# Mutations in a minibinder against UPF0235 protein CL574_03825

A phenylalanine on an N-terminal strand marked the binding site on UPF0235 protein CL574_03825, from Sphingomonadales. The site also took in a leucine-bearing helix and the basic loop after it. All structures and binding outcomes here were computed, not measured.

Target sequence: MKRSVAEFPDRAELHAILDPEGRVRVKATPGARQDTMKIEEGRLVIKTRAKPQDGAANRALCEMLALAYGVAKSRCQLIRGDTARDKSFRIEI

Starting 94-residue minibinder: SNELEKRVFRYVEEKPDGKQTAYEMTKEDLEEFAKQLGISVEDLINDPKKAVEAAKKRGIKIEEDKDGNYWLYFKRKDGSIVGLPLDEDYYFNQ

Folding the sequences together gives this model.
Amino acid sequence: MKRSVAEFPDRAELHAILDPEGRVRVKATPGARQDTMKIEEGRLVIKTRAKPQDGAANRALCEMLALAYGVAKSRCQLIRGDTARDKSFRIEI
Amino acid sequence: SNELEKRVFRYVEEKPDGKQTAYEMTKEDLEEFAKQLGISVEDLINDPKKAVEAAKKRGIKIEEDKDGNYWLYFKRKDGSIVGLPLDEDYYFNQ
């Protein structure tokens, strides 16, 4: 039996980098060999195995953010950077 | 779409030190969660309300978000907490 493992920052650290409106900056790398999430200089650096096409990377980012923050996926909204690697998401806690 | 049909559902384990790890849901995981809830795997996958009611009967912690989606939290002996989202987008997909 094989499991894909991704490690996330703890939730206290994740909450600390949200701005007052619940926004967080994300640098995304699609097509990576593994899913990773790290905090660097107050932003999230996320790698996803999802391909960059057809919105797959953005959906994967929402899934990873939702899991890490402990919220429903619908609470993770891409608000800037639809086709860019530098993105902003709103996380509704 | 075909991409949604191939998604692998995940759950989160938080260790006592706060470290979080996401795991891909396996069939064995689904069977264990369903067993702890006293419901079938089919009900766990297809009927979140039944899973929530079962969790209430067994004292399993439940959180509901603003959209009515539920998270179940199972405690382990080492102090770890398993967070299982019941959002349809997180269920196992083949």
């Amino acid at each position: 039996m094989k499991r894909s493992v991704a490690e996330f920052p703890d939730r206290a650290e994740l909450h600390a980098i949200l701005d007052p409106e619940g926004r967080v900056r994300v640098k995304a790398t699609p097509g990576a060999r593994q899913d990773t999430m790290k905090i660097e200089e107050g932003r999230l650096v996320i790698k996803t195995r999802a391909k960059p096409q057809d919105g797959a990377a953005n959906r994967a980012l929402c899934e990873m953010l939702a899991l890490a923050y402990g919220v429903a996926k619908s609470r993770c909204q891409l608000i800037r950077g639809d086709t860019a690697r530098d993105k902003s998401f709103r996380i509704e806690i | 779409s075909n991409e949604l049909e191939k998604r692998v559902f995940r759950y989160v384990e938080e260790k006592p030190d706060g470290k979080q790890t996401a795991y891909e849901m396996t069939k064995e995981d689904l069977e264990e969660f369903a067993k702890q809830l006293g419901i079938s795997v089919e009900d766990l996958i297809n009927d979140p309300k039944k899973a929530v009611e079962a969790a209430k009967k067994r004292g399993i912690k439940i959180e509901e978000d603003k959209d009515g989606n539920y998270w179940l939290y199972f405690k382990r002996k080492d102090g770890s907490i398993v967070g299982l989202p019941l959002d349809e987008d997180y269920y196992f997909n083949q």

Initially, the binder's second strand paired with the target backbone at Ala6 and Phe8. Binder Val12 and Trp71 rested against target Leu67, while binder aspartates formed salt bridges with target Lys73 and Arg75.

## Round 1: K19R, Q20W, D87I

Following K19R, Q20W and D87I, predicted binding was greatly reduced from the start, with no reliable pose. On the binder's second strand, Lys19 had paired with target Glu7, and Gln20 had hydrogen-bonded to target Arg11 and the backbone of Pro9 and Ala68. A bulky indole probably could not reproduce that network.

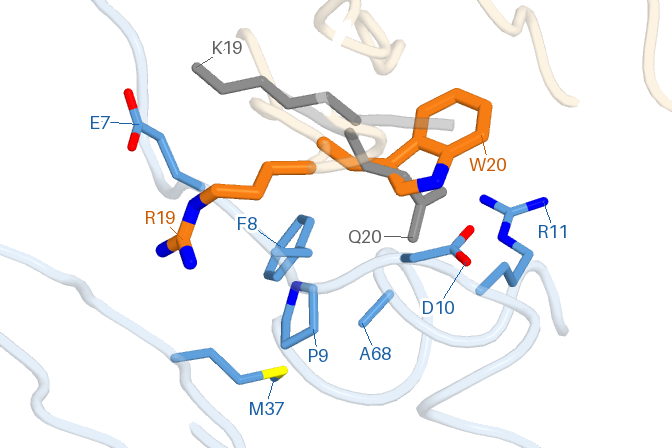
Q20W and K19R, with old side chains gray, new ones orange, and target residues including Glu7, Phe8 and Arg11 blue. Throughout, dashed lines are the polar contacts of just the one model drawn; the text goes by what most predictions agree on, which may be fewer bonds.

## Round 2: E3N, Q20M, A22I

In essence, E3N, Q20M and A22I pushed predicted binding sharply downward, leaving the binder's placement uncertain. Methionine lacks the hydrogen-bonding amide of binder Gln20. Binder Ala22 had lain against target Phe8 within the strand pairing, where a branched isoleucine may have been crowded.

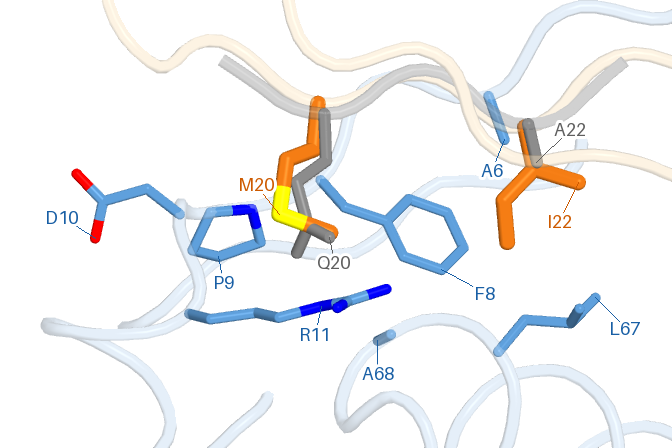
Q20M and A22I near target Ala6, Phe8 and Arg11.

## Round 3: R7L, Q20M

When R7L and Q20M were introduced, the predicted verdict was impaired binding, and no dependable complex emerged. Leucine could not keep the salt bridge from binder loop residue Arg7 to target Glu63, and the binder again lost its Gln20 amide. Either loss could have mattered.

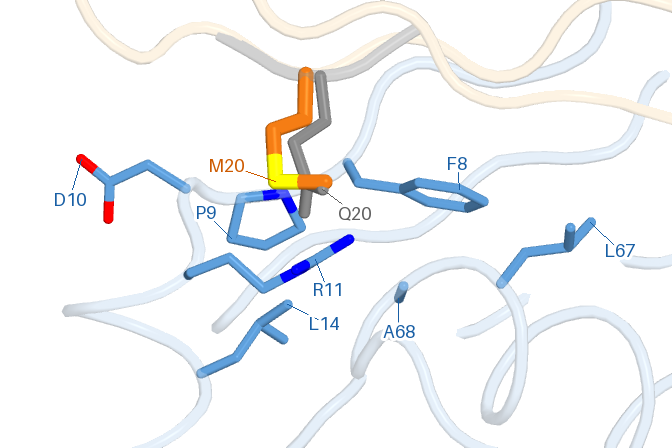
Q20M near target Phe8, Pro9, Arg11 and Ala68.

## Round 4: M25A, W71Y, Y90I

Following M25A, W71Y and Y90I, predicted binding was enhanced, and this variant became the current lead. On the binder's fourth strand, Tyr71 stayed against target Gly70 and Val71 but exchanged packing on Leu67 for a hydrogen bond to its backbone. Binder Val12 gained contact with target Phe8, whereas Ile90 lost the tyrosine's contacts and position 25 stayed off the interface. No single mutation could be credited.

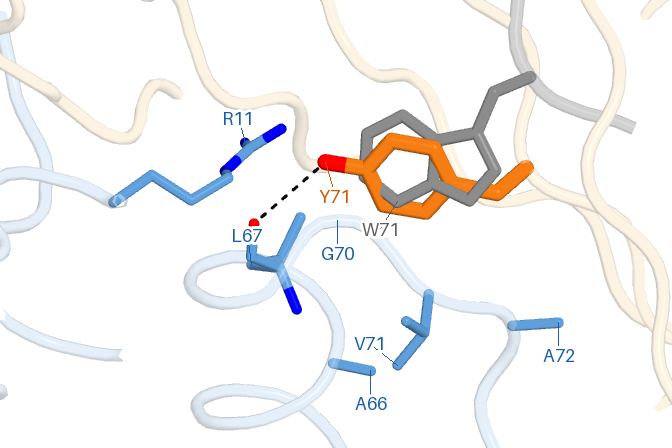
W71Y near target Leu67, Gly70 and Val71.

## Round 5: D65R, D87E

Together, D65R and D87E drove modelled binding steeply downward. Asp65, on the binder's third strand, had hydrogen-bonded to target Ser74; arginine instead lay against target Arg75, a probable repulsion. At binder position 87, a salt bridge to target Lys73 gave way to a hydrogen bond with its backbone.

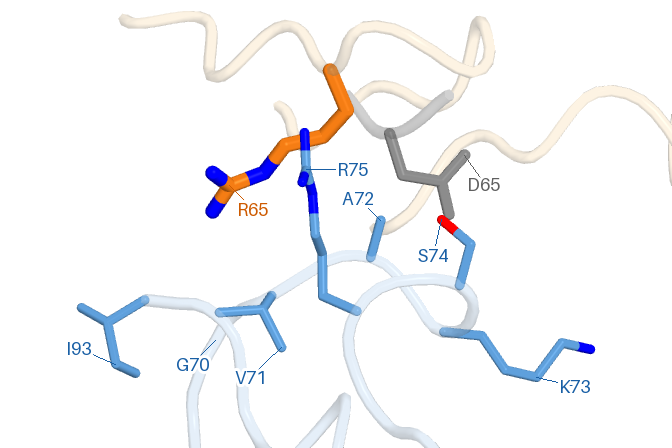
D65R near target Ala72, Ser74 and Arg75.

## Round 6: F9Y, E42D, Y71W

With F9Y, E42D and Y71W introduced, the computed verdict was weaker binding. Binder Trp71 packed against target Leu67 without the tyrosine's hydrogen bond, and binder Val12 lost touch with target Phe8. The other mutations lay outside the interface, though indirect effects remained possible.

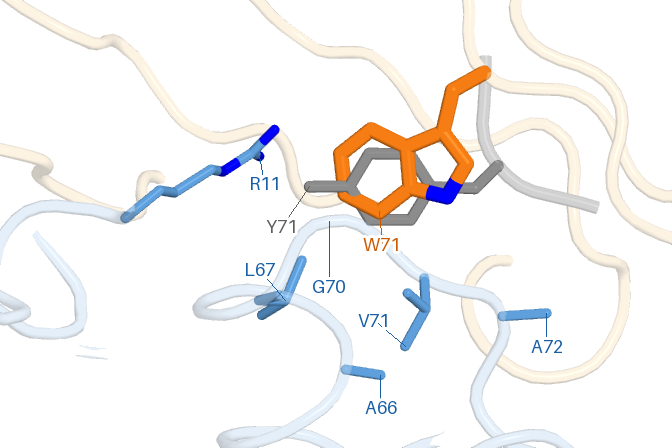
Y71W near target Leu67, Gly70 and Val71.

## Round 7: E24G, E63K

Following E24G and E63K, predicted binding was much reduced, and the pose became unreliable. Binder Glu63, on the third strand, had formed a salt bridge with target Arg75, which lysine would likely repel. Glycine at binder position 24 removed a side chain that touched target Val5 and may have loosened the second strand.

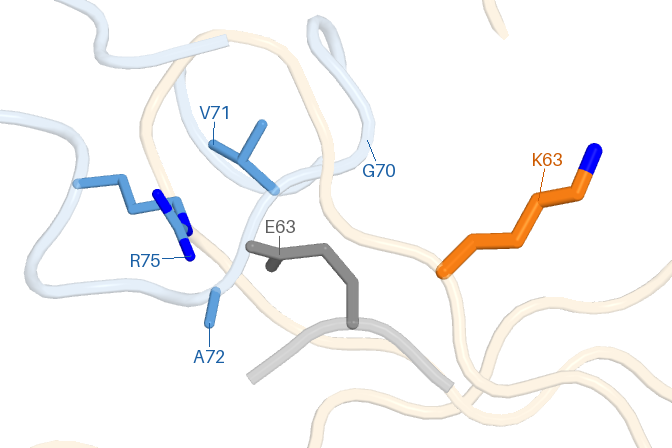
E63K, with the variant laid onto the earlier pose, near target Val71, Ala72 and Arg75.

## Round 8: T21G, E24Y, Y71S

Overall, T21G, E24Y and Y71S sent predicted binding far downward, with no well-defined complex. Serine was probably too short to cover target Gly70 and Val71 as binder Tyr71 had. The other mutations altered second-strand residues that had rested on target Ser4 and Val5.

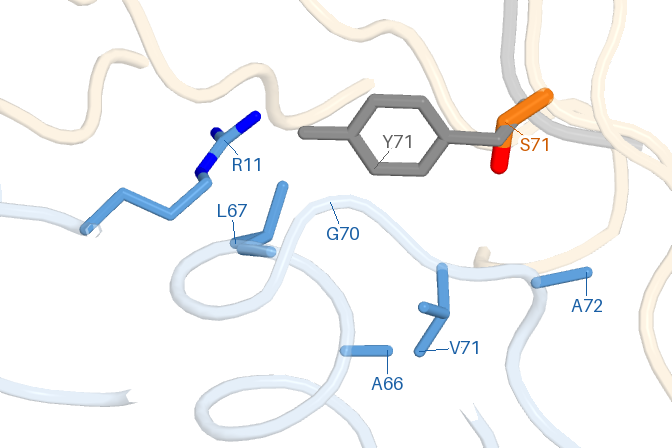
Y71S, with the variant laid onto the earlier pose, near target Leu67, Gly70 and Val71.

## Round 9: D29E, V52L, D65E

Once D29E, V52L and D65E were introduced, the prediction was severely impaired binding. Binder Glu65 lost the aspartate's hydrogen bonds to target Ser74 but paired with Arg75, and binder Glu29 gained a salt bridge to target Lys2. These contacts did not explain the decline. Leu52, away from the target, may have disturbed the binder's fourth helix.

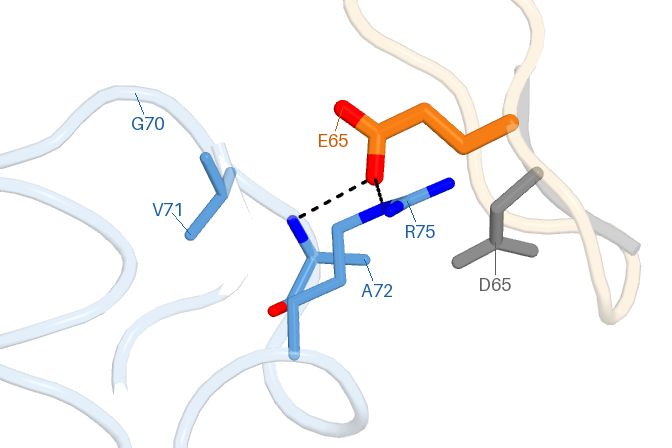
D65E, with the old binder laid onto the new pose, near target Ala72 and Arg75.

## Round 10: L30F, D67N, Y71W

Following L30F, D67N and Y71W, modelled binding was reduced. Binder Asn67 only grazed target Ser74 and offered no negative charge to the basic loop, while Phe30 made no lasting contact. As in round 6, the hydrogen bond to target Leu67 and the contact between binder Val12 and target Phe8 disappeared.

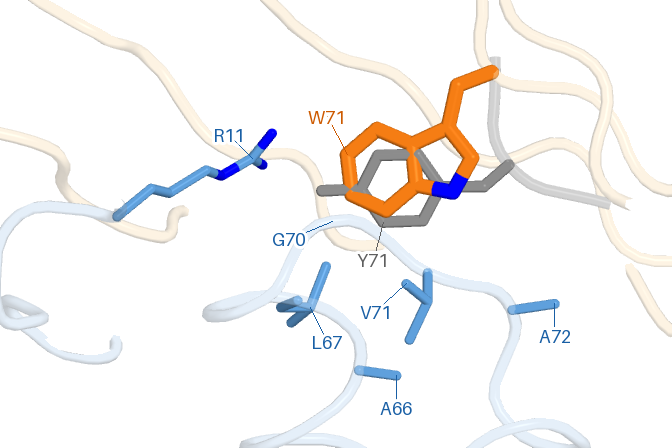
Y71W beside target Leu67, Gly70 and Val71.

## Round 11: E14D, Y23W, D87V

In sum, E14D, Y23W and D87V pushed expected binding strongly downward, and the binder could not be placed with confidence. Valine could not retain the salt bridge from binder Asp87 to target Lys73. Tryptophan may also have fitted poorly where binder Tyr23 had met target Arg3 and Ser4.

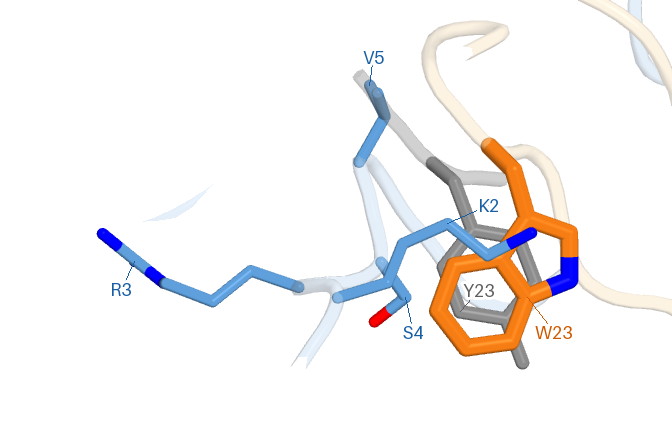
Y23W near target Lys2, Arg3, Ser4 and Val5.

## Round 12: E14I, Y71W

When E14I and Y71W were introduced, the predicted verdict was greatly improved binding, and both were carried forward. Ile14, on the binder's first strand, only brushed target Arg11, as glutamate had. Elsewhere, binder Tyr73 gained a hydrogen bond to that arginine, and binder Asp67 a salt bridge to target Arg75.

Trp71 made the same contacts as in the unfavorable rounds 6 and 10. This suggested a contribution from isoleucine, perhaps through its preference for strands, although it was never tested alone.

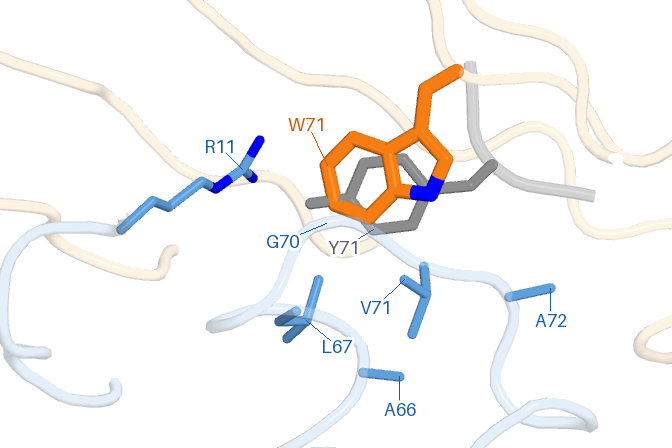
Y71W alongside target Arg11, Leu67, Gly70 and Val71.

## Round 13: Q20I, D29N

Following Q20I and D29N, predicted binding fell far below that of the current lead. Binder Ile20 kept the backbone pairing with target Phe8 but lost the hydrogen bonds to Pro9, Arg11 and Ala68, suggesting that the amide mattered. However, neutral Asn29 in the binder's second helix also gave up a salt bridge to target Lys2, and binder Val12 and Pro85 lost hydrophobic contacts.

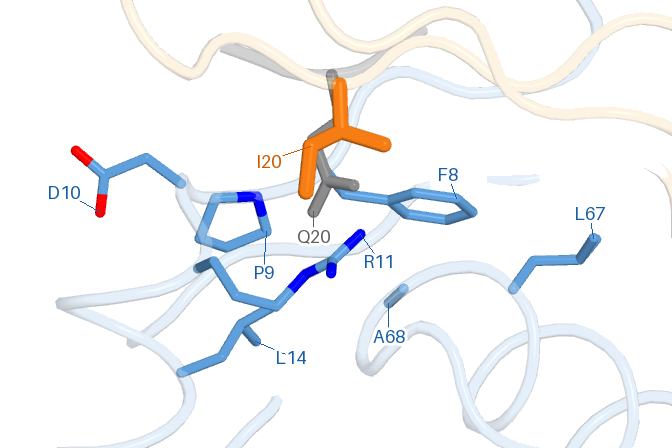
Q20I near target Phe8, Pro9, Arg11 and Ala68.

## Round 14: K19Y, Q20N, N69I

Collectively, K19Y, Q20N and N69I drove computed binding sharply downward, leaving no trustworthy pose. Asparagine preserved an amide at binder position 20 but, being shorter, may have missed glutamine's partners. The change to binder Asn69, which had rested on target Ala72, or to the peripheral Lys19 could also have contributed.

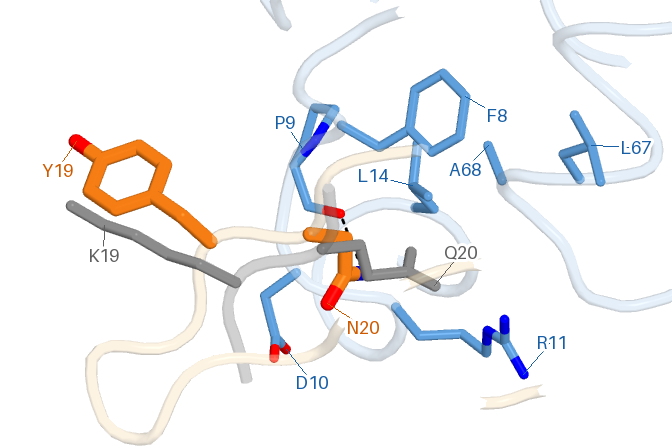
Q20N and K19Y near target Phe8, Asp10 and Arg11.

## Round 15: W71Y, D89F

With W71Y and D89F introduced, the modelled verdict was impaired binding. Binder Tyr71 regained its hydrogen bond to target Leu67, while loop residue 89 lost its charge and its faint contact with target Lys73 and Ser74. Binder Arg10 switched its salt bridge from target Glu63 to Asp35. These mixed changes left the cause unclear.

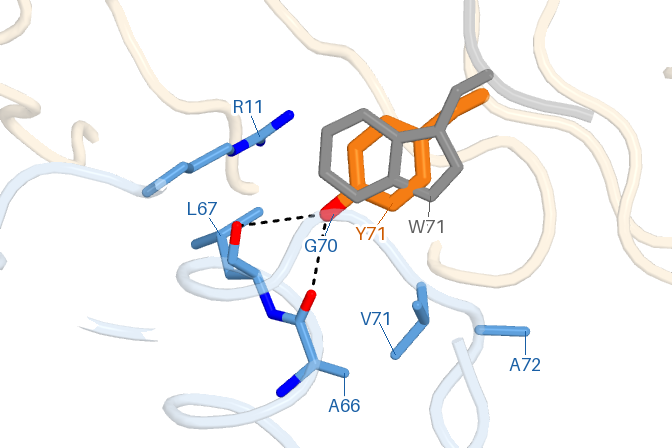
W71Y beside target Leu67, Gly70 and Val71.

## Round 16: R10K, D89Y, I90Q

Following R10K, D89Y and I90Q, predicted binding was enhanced, and all were kept. Lys10, on the binder's first strand, retained the salt bridge to target Glu63 and now packed against it as well as Leu67. Binder Tyr89 lay on target Lys73, plausibly setting its ring against the lysine's hydrocarbon stem. Binder Trp71 gained a hydrogen bond to the backbone of target Val71, while Gln90 stayed off the interface. Individual contributions could not be separated.

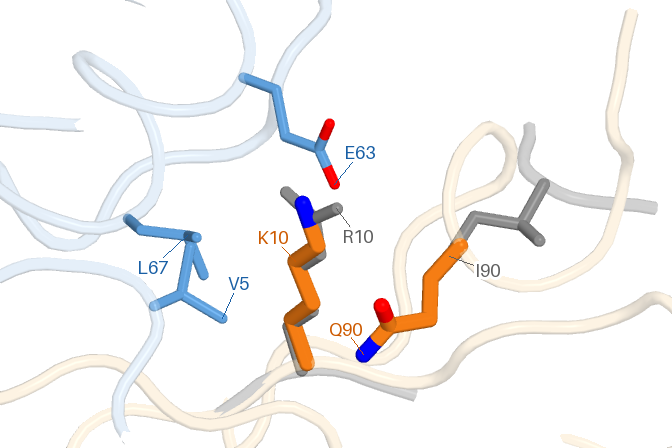
R10K and I90Q, shown with target Val5, Glu63 and Leu67.

## What the predictions favored

The round 16 design was the best overall, with far stronger predicted binding than the start, from which it differed by R10K, E14I, M25A, D89Y and Y90Q.

Final sequence: SNELEKRVFKYVEIKPDGKQTAYEATKEDLEEFAKQLGISVEDLINDPKKAVEAAKKRGIKIEEDKDGNYWLYFKRKDGSIVGLPLDEYQYFNQ

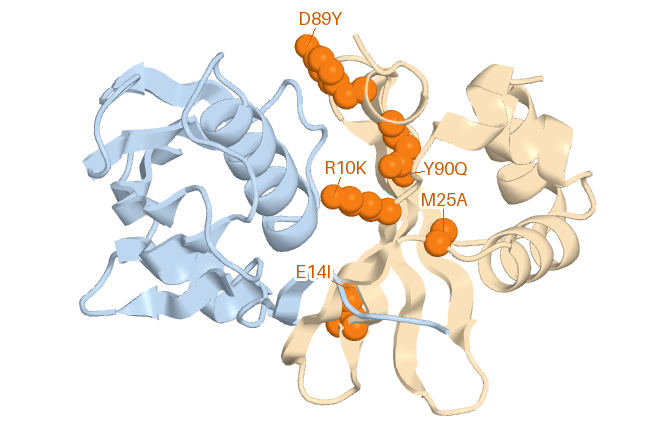
The final complex, with the target pale blue, the binder pale orange, and side chains that differ from the start as orange spheres.

The predictions favored a binder strand paired with target Val5, Ala6 and Phe8. It carried glutamine at position 20 for hydrogen bonding, a small alanine at 22, and tyrosine at 23 against the target's N terminus. Binder Val12 supplied hydrophobic contact with target Phe8 and Leu67, and a positive residue at binder position 10 met target Glu63. Binder position 71 suited a large aromatic, with neither tryptophan nor tyrosine consistently ahead.

Toward the target's basic loop, the favored binder presented Asp65 and Asp67 to Arg75, and Tyr89 to Lys73. Near target Arg11, it carried Ile14 and the hydrogen-bonding Tyr73.

The binder changes to avoid, each inferred from combined mutations, were replacing Gln20, putting glycine in the pairing strand, shrinking position 71 to serine, and adding positive charge at 63 or 65.